# Side-chain swaps in a minibinder against an RNase H type-1 domain-containing protein

The target was an RNase H type-1 domain-containing protein from Brassiceae.

Target sequence: MSLQTPTPFVTCKTGAAWNKSSNKAGLAWVFIEITDAKKNQGSMTQDLVTSPLIAEALALRSGLVSAADMNLTQIHIFSDNSTLIRAINNDMQIKEIYEIITNIQQIASAFVDISFSHLSRNFNSEADTLAKNAIATLVVSDPLMRGTWT

Starting binder sequence: MESKEEYIKKIEEAIKELEKAPPEEAKAIAYEVLALFSDAIQQFGVEKELEKLLKRAIKLLEKKGFEGYKEEYLKELRKILKEFKKVLEKQ

Co-folded model of the target and the binder:
Amino acid sequence: MSLQTPTPFVTCKTGAAWNKSSNKAGLAWVFIEITDAKKNQGSMTQDLVTSPLIAEALALRSGLVSAADMNLTQIHIFSDNSTLIRAINNDMQIKEIYEIITNIQQIASAFVDISFSHLSRNFNSEADTLAKNAIATLVVSDPLMRGTWT
Amino acid sequence: MESKEEYIKKIEEAIKELEKAPPEEAKAIAYEVLALFSDAIQQFGVEKELEKLLKRAIKLLEKKGFEGYKEEYLKELRKILKEFKKVLEKQ
Repeated sequence: MSLQTPTPFVTCKTGAAWNKSSNKAGLAWVFIEITDAKKNQGSMTQDLVTSPLIAEALALRSGLVSAADMNLTQIHIFSDNSTLIRAINNDMQIKEIYEIITNIQQIASAFVDISFSHLSRNFNSEADTLAKNAIATLVVSDPLMRGTWT
Repeated sequence: MESKEEYIKKIEEAIKELEKAPPEEAKAIAYEVLALFSDAIQQFGVEKELEKLLKRAIKLLEKKGFEGYKEEYLKELRKILKEFKKVLEKQ
């Protein structure tokens, strides 16, 4: 058999849910490999998150790191936060997330073909739901695991 | 039947969203429509019947300045939808 397998054509949608009162965020990413219709997804929580923009930037970075860990070389990454996307594409500079953006760009430089684009909220509900579920599950789990009340 | 009809409805709605999309959102919506097609095609096992049409759509999507190819891409999506419906009737 020839080794002319198609290059994977992968998209990644990212989202975050920020809890202002606890300074915690749920982060989520959803991969679809378009040619084979394969799905992969992940989520995590992050402490010490002080704004929704930081939460969104961390979610996108986490999706990108996961893509790199899967040895993907071609990927199209989406966020429904247009400010974040403009910052990553060097259309504006935002000091609040500067180090996160620099890190994203460093990781992206190892990819053969990578893009960062805005996606309207209508098309990002799955990532948003995963992020909300991540933060909701953490809150419920903590009191029960320690046996501490009130 | 309900599953086939649900996919077709979702794809038709996404194509309408692409038709209306401003240039800055067109590429992202175009990727989403293609992802819906790929998911449906895999679900119903008709990959071979639609492979060439999907590859043509992917090539258009990856062109520089996709915004200038949006109408050609929509034509390819409509061909894919027509063939998808046709193949599903034979199942």

All structures and binding effects here were computed rather than measured, and may be mistaken.

Round 1. Our model estimated that E32S+I58L+E62L diminished binding. In the starting binder, Glu32 on helix 2 formed a salt bridge with target Lys13 and lay against target Phe123, while Ile58 and Glu62 on helix 3 rested on target Phe9. The variant could not be placed reliably, so its contacts were unknown. Serine cannot form a salt bridge, but no single swap could be blamed. The starting design remained the parent, the best design so far.

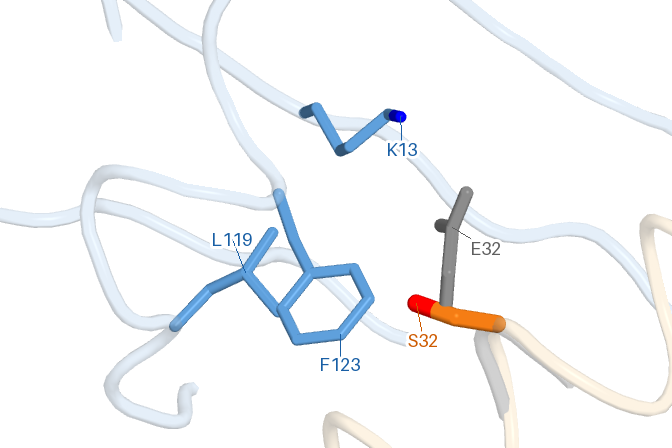
E32S near target Lys13, Leu119 and Phe123, with the variant laid onto the parent's pose (old side chain gray, new one orange, target residues blue). Only one of the repeated predictions is pictured each time, with dashes for its possible hydrogen bonds; only those that persist from model to model count as bonds in the text.

Round 2. With E51R, binding would probably be improved. Glu51 on helix 3 had no persistent contact, and the arginine only grazed target Thr35, too little to explain the gain. Reversing the charge may have suited the neighboring target Asp36. The variant became the parent.

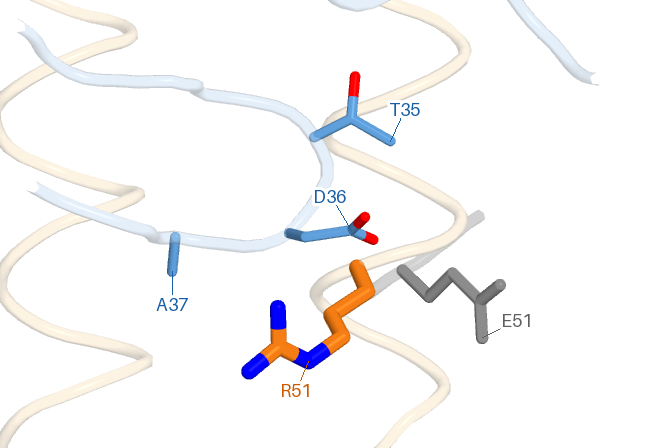
E51R near target Thr35, Asp36 and Ala37, with the old binder laid onto the new pose.

Round 3. Predicted binding after E32A+A35S+S38A was greatly improved. On helix 2, Ala32 gave up the salt bridge to target Lys13, and Ala38 traded a hydrogen bond to the backbone of target Ile34 for packing against target Ala37. Ser35 settled onto target Thr11, Ile32 and Ile34. Binder Lys10 and Arg51 gained hydrogen bonds to target Ser125 and the Asp36 backbone, respectively. Small side chains may together have let the helix seat better, and all three were kept.

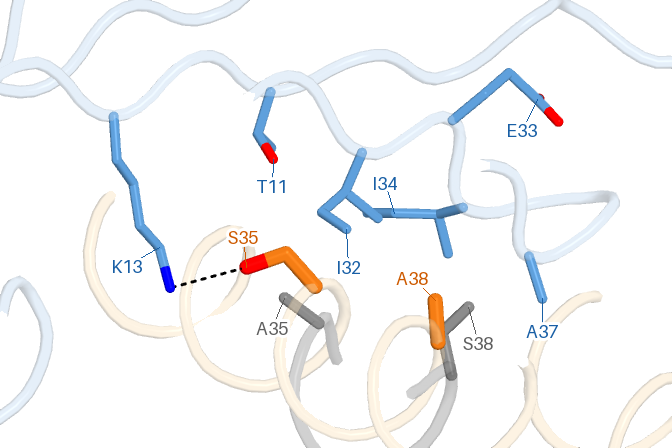
S38A and A35S among target Thr11, Ile32, Ile34 and Ala37.

Round 4. With Y7A+E13D+I41L+Q43M, the binder was predicted to hold the target less firmly. Binder position 7 made no lasting contact either way, and positions 13 and 43 lost faint ones. Leu41 barely reached target Ala37, where Ile41 had packed, and binder Ser35 slipped off target Thr11 and Ile34. Looser packing along helix 2 was a possible cause. The parent was retained.

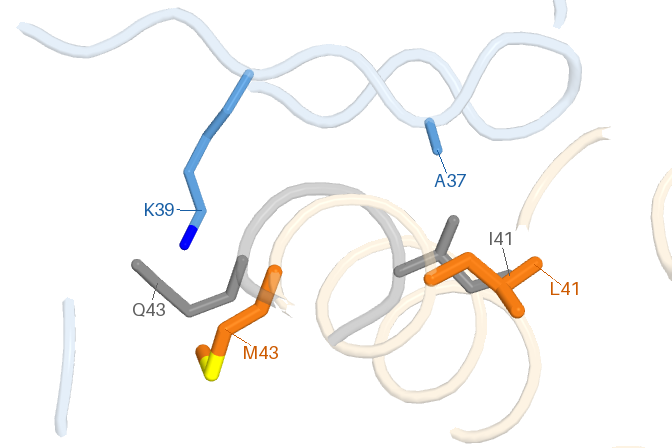
I41L and Q43M near target Ala37 and Lys39.

Round 5. Swapped into the parent, I58Y severely impaired modelled binding. Ile58 had touched both Phe9 and Ile34 of the target, whereas tyrosine kept only Phe9. Binder Tyr31 and Glu62 also lost their hold on that phenylalanine. The large, rigid ring probably disturbed the packing around it, and the swap was discarded.

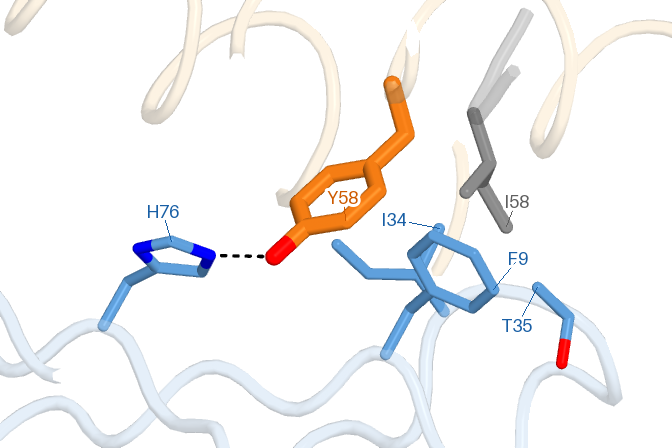
I58Y beside target Phe9, Ile34, Thr35 and His76.

Round 6. The A28G variant was expected to bind more weakly than the parent. Both alanine and glycine merely brushed target Phe78 and Ser117. Elsewhere, binder Ser35 lost target Ile34, while binder Leu36 reached target Phe123 and Arg51 paired with target Asp36. These mixed changes gave no clear explanation, though glycine's low helix propensity may have mattered. Ala28 stayed.

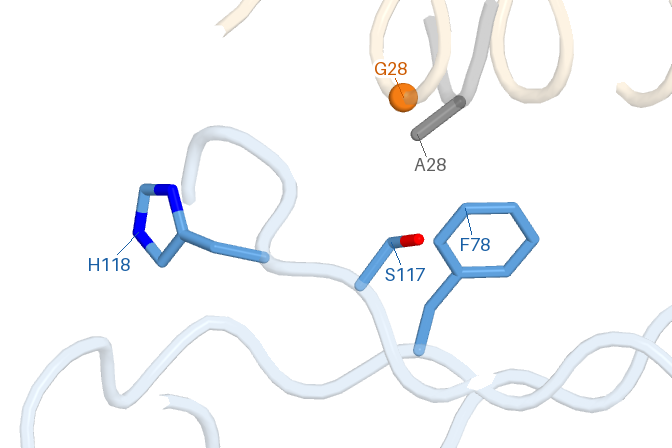
A28G near target Phe78, Ser117 and His118.

Round 7. Our model estimated that S3T+A32E+I58L+E62Q boosted binding. Thr3, in a loop, made no steady contact. Glu32 restored the salt bridge to target Lys13 and packed on target Leu119 and Phe123. Leu58 preserved the contacts with target Phe9 and Ile34, while Gln62 only skimmed Phe9. Binder Leu36 and Gln42 gained contacts, including a hydrogen bond from Gln42 to target Thr150, although Lys10 lost its bond to target Ser125. The swaps were carried forward together, their separate contributions unknown.

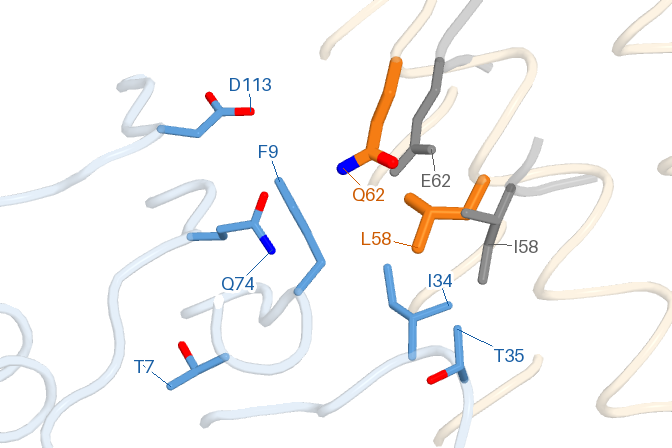
I58L and E62Q near target Phe9, Ile34, Gln74 and Asp113.

Round 8. With Y31F+L58F, binding would probably be badly compromised. Removing the hydroxyl at binder position 31 left the ring on target Phe9 and His76 but exchanged target Thr11 for Ile34. Phe58 kept the leucine's partners and added target Thr35. Lost contact therefore hardly explained the result. As in round 5, a ring at position 58 may have fitted poorly, though Y31F could also have contributed. Neither swap was kept.

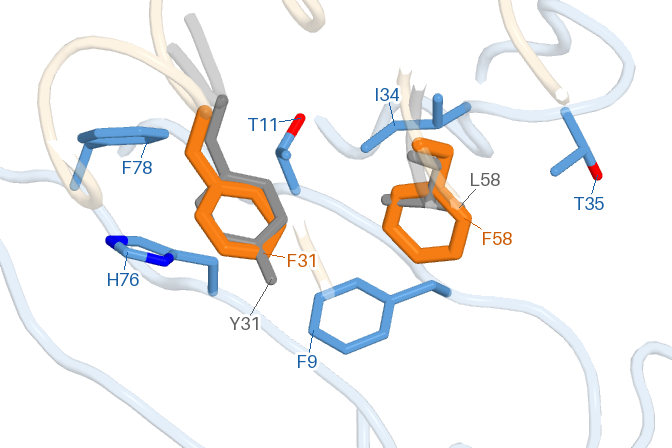
Y31F and L58F among target Phe9, Thr11, Ile34 and His76.

Round 9. Predicted binding after E32I+L34M+L58Y was reduced. Binder Ile32 replaced the salt bridge to target Lys13 with packing on target Phe78, and binder Met34 touched target Ile34 as leucine had. Tyr58 hydrogen-bonded to the backbone of target Phe9, but binder Ser35 lost its hydrogen bond to target Thr11. Added bulk may have shifted the helices, offsetting the new contacts. The parent was unchanged.

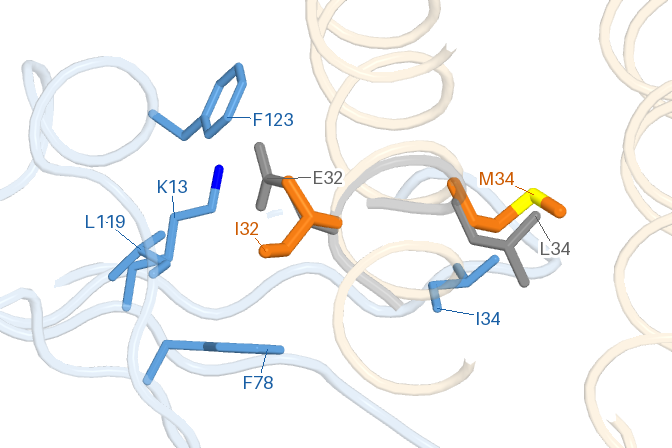
E32I and L34M near target Lys13, Ile34, Phe78 and Phe123.

Round 10. With E13A+A38L, the binder was predicted to hold the target far less firmly. Binder Glu13 had only grazed target Asn122 and Phe123, whereas Ala38 had nestled against target Ile34 and Ala37. No dependable pose emerged for the variant. Leucine being too large for that close approach was the likelier explanation, although it was not tested alone. Both swaps were dropped.

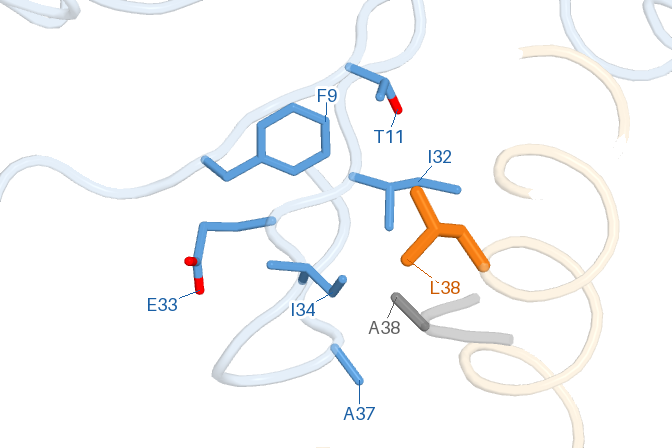
A38L beside target Ile32, Ile34 and Ala37.

Round 11. Swapped into the parent, K10S+A14S+A38S+D39K sharply impaired modelled binding, leaving no trustworthy pose. In the parent, Lys10 and Ala14 on helix 1 had covered target Phe123, Ala38 had touched target Ile34 and Ala37, and Asp39 had formed a salt bridge with target Lys39. The serines offered less nonpolar surface, and the new lysine would have faced a like charge in target Lys39. Either effect could have contributed, and the variant was set aside.

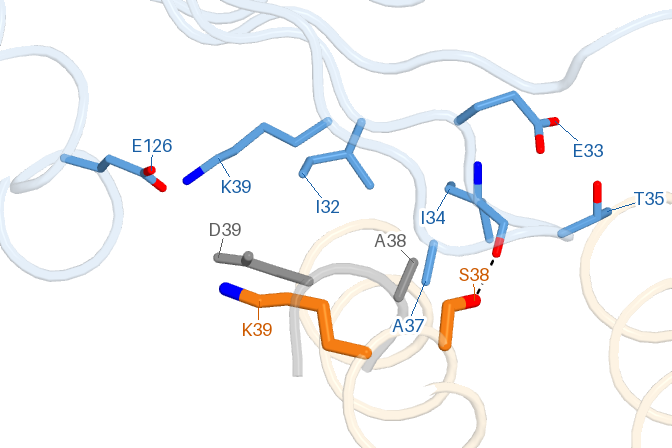
A38S and D39K near target Ile34, Ala37, Lys39 and Glu126.

Round 12. The D39E+Q42E variant was expected to bind more weakly than the parent. Binder Glu39 kept the salt bridge to target Lys39 but no longer packed against it, and still lay near the negative target Glu126. Glu42 lost glutamine's hydrogen bond to target Thr150, perhaps because a carboxylate cannot donate one. Extra negative charge brought no apparent benefit, and the parent stood.

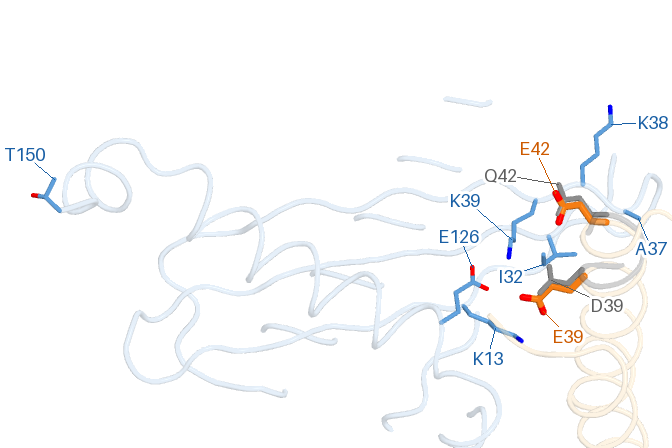
Q42E and D39E near target Lys38, Lys39, Glu126 and Thr150.

Round 13. Our model estimated that A28E+Y31F+S35D+Q42E greatly diminished binding. Binder Asp35 and Glu42 formed new salt bridges with target Lys13 and Lys39, respectively, and Glu28 packed on target Ser117. However, Phe31 lost target Thr11, Glu42 lost target Thr150, and binder Ala14 left target Phe123. Burying a carboxylate at position 35, beside target Phe78, may have cost more in lost hydration than ion pairing repaid. None of the swaps was retained.

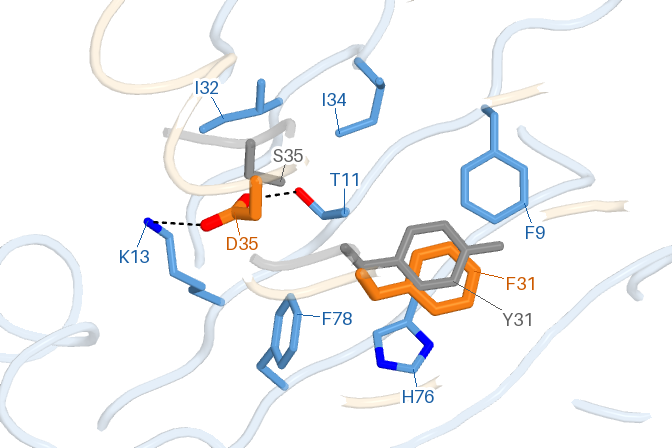
S35D and Y31F among target Phe9, Thr11, Lys13, His76 and Phe78.

Round 14. With S35N+R51N, binding would probably be much poorer. Asn35 preserved the hydrogen bond to target Thr11 and also touched target Ile32. The short, neutral Asn51 lost arginine's contact with target Asp36, and binder Gln42 lost target Lys38 and Thr150. Crowding at position 35 and loss of reach and charge at 51 were both plausible causes. The parent was kept.

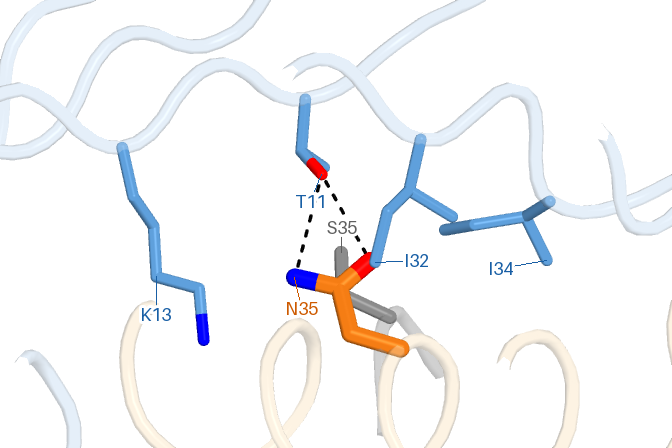
S35N near target Thr11, Lys13, Ile32 and Ile34.

Round 15. Predicted binding after K10E+L36V+R51I was greatly reduced. Binder Glu10 and Val36 still touched target Phe123, but Ile51 only skimmed the target loop around Asp36, where arginine had packed. Binder Leu58 also lost target Ile34. Removing positive charge at positions 10 and 51 may have been unfavorable near the target's acidic residues. The variant was discarded.

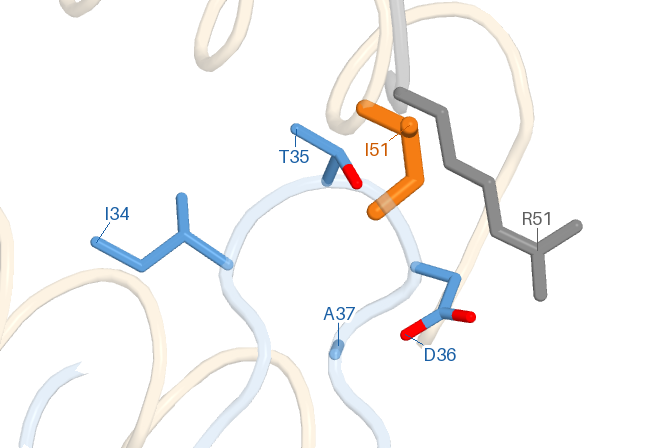
R51I beside target Ile34, Thr35, Asp36 and Ala37.

Round 16. With K10Q+L36V, the binder was predicted to hold the target much less firmly. Both new residues remained on target Phe123, yet binder Ala38 lost target Ala37 and Gln42 lost its hydrogen bond to target Thr150. Valine is shorter than leucine and less suited to helices, so it may have unsettled helix 2. However, both variants containing it also replaced Lys10, leaving the causes entangled. The parent stayed.

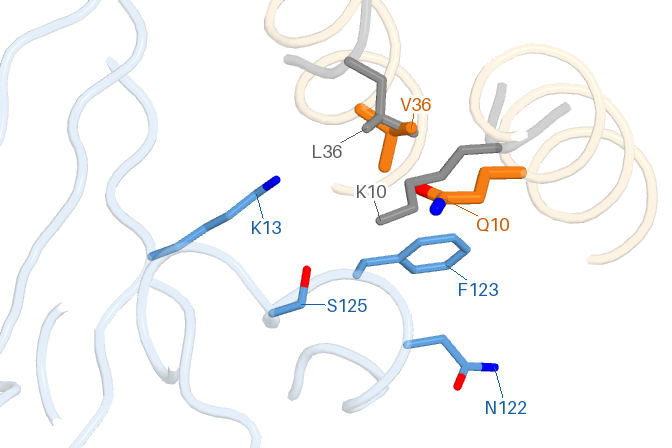
K10Q and L36V near target Asn122, Phe123 and Ser125.

Round 17. Swapped into the parent, A28G+E32A boosted modelled binding. Gly28 brushed the same target residues as alanine had. Ala32 surrendered the salt bridge to target Lys13 and the contacts with target Leu119 and Phe123, packing instead on target Phe78, while binder Gln62 settled onto target Phe9. The smaller pair may have allowed a closer fit. Since A28G alone had lowered predicted binding in round 6, with Ala32 already present, glycine could not be assumed helpful. The variant became the parent.

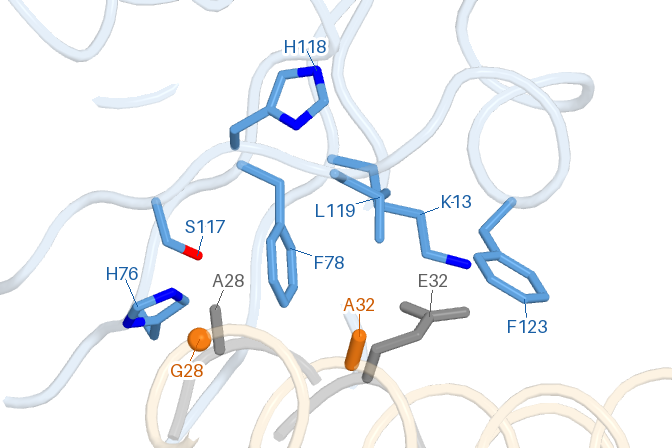
E32A and A28G near target Lys13, His76, Phe78 and Ser117.

Round 18. The G28E+Y31D+A32E+S35D variant was expected to bind far more weakly than the parent, and its position on the target was unresolved. Binder Tyr31 had packed on target Phe9, His76 and Phe78, Ala32 on Phe78, and Ser35 had hydrogen-bonded to target Thr11. Replacing the ring and its small neighbors with acids probably put mutually repelling charges against a largely uncharged surface. The swaps were rejected.

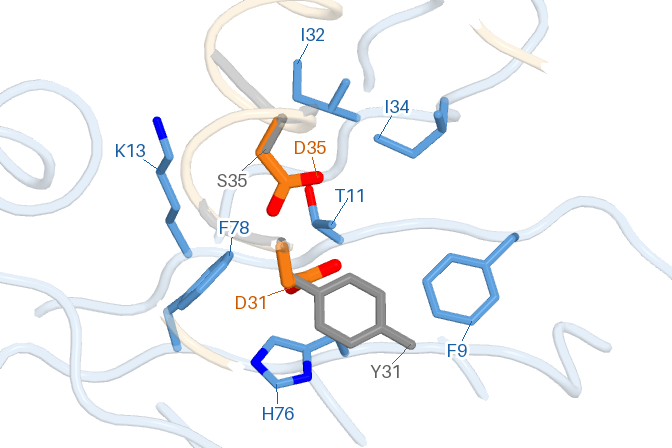
Y31D and S35D near target Phe9, Thr11, His76 and Phe78, with the variant laid onto the parent's pose.

The best design overall came from round 17 and carried S3T+A28G+E32A+A35S+S38A+E51R+I58L+E62Q. Its interface was confidently modelled, and its predicted binding far exceeded that of the starting design.

Final binder sequence: METKEEYIKKIEEAIKELEKAPPEEAKGIAYAVLSLFADAIQQFGVEKELRKLLKRALKLLQKKGFEGYKEEYLKELRKILKEFKKVLEKQ

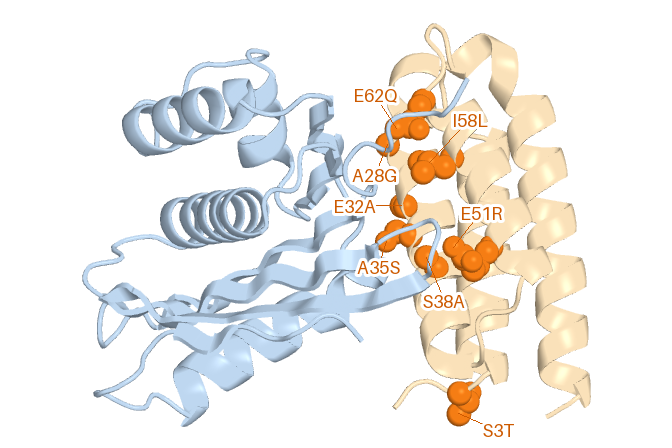
The final complex, with the target pale blue, the binder pale orange and side chains differing from the start as orange spheres.

Against this target, the predictions favored a helix 2 with small residues facing the strands: binder Ala32 on target Phe78, Ser35 hydrogen-bonded to target Thr11, and Ala38 against target Ile34 and Ala37. Around target Phe9, they favored tyrosine at binder position 31 and a branched aliphatic residue at 58. Binder Lys10, Ala14 and Leu36 covered target Phe123. Toward the edge, the favored arrangement paired binder Arg51 with target Asp36 and binder Asp39 with target Lys39, with Ile41 and a neutral Gln42 on target Ala37. A salt bridge to target Lys13 appeared optional.

The predictions disfavored aromatic rings at binder position 58 and, on evidence from combined swaps only, larger residues at 35 or 38, clustered acids on helix 2, and replacement of Lys10, Tyr31, Leu36 or Arg51. Overall, a close fit appeared to matter more than added salt bridges.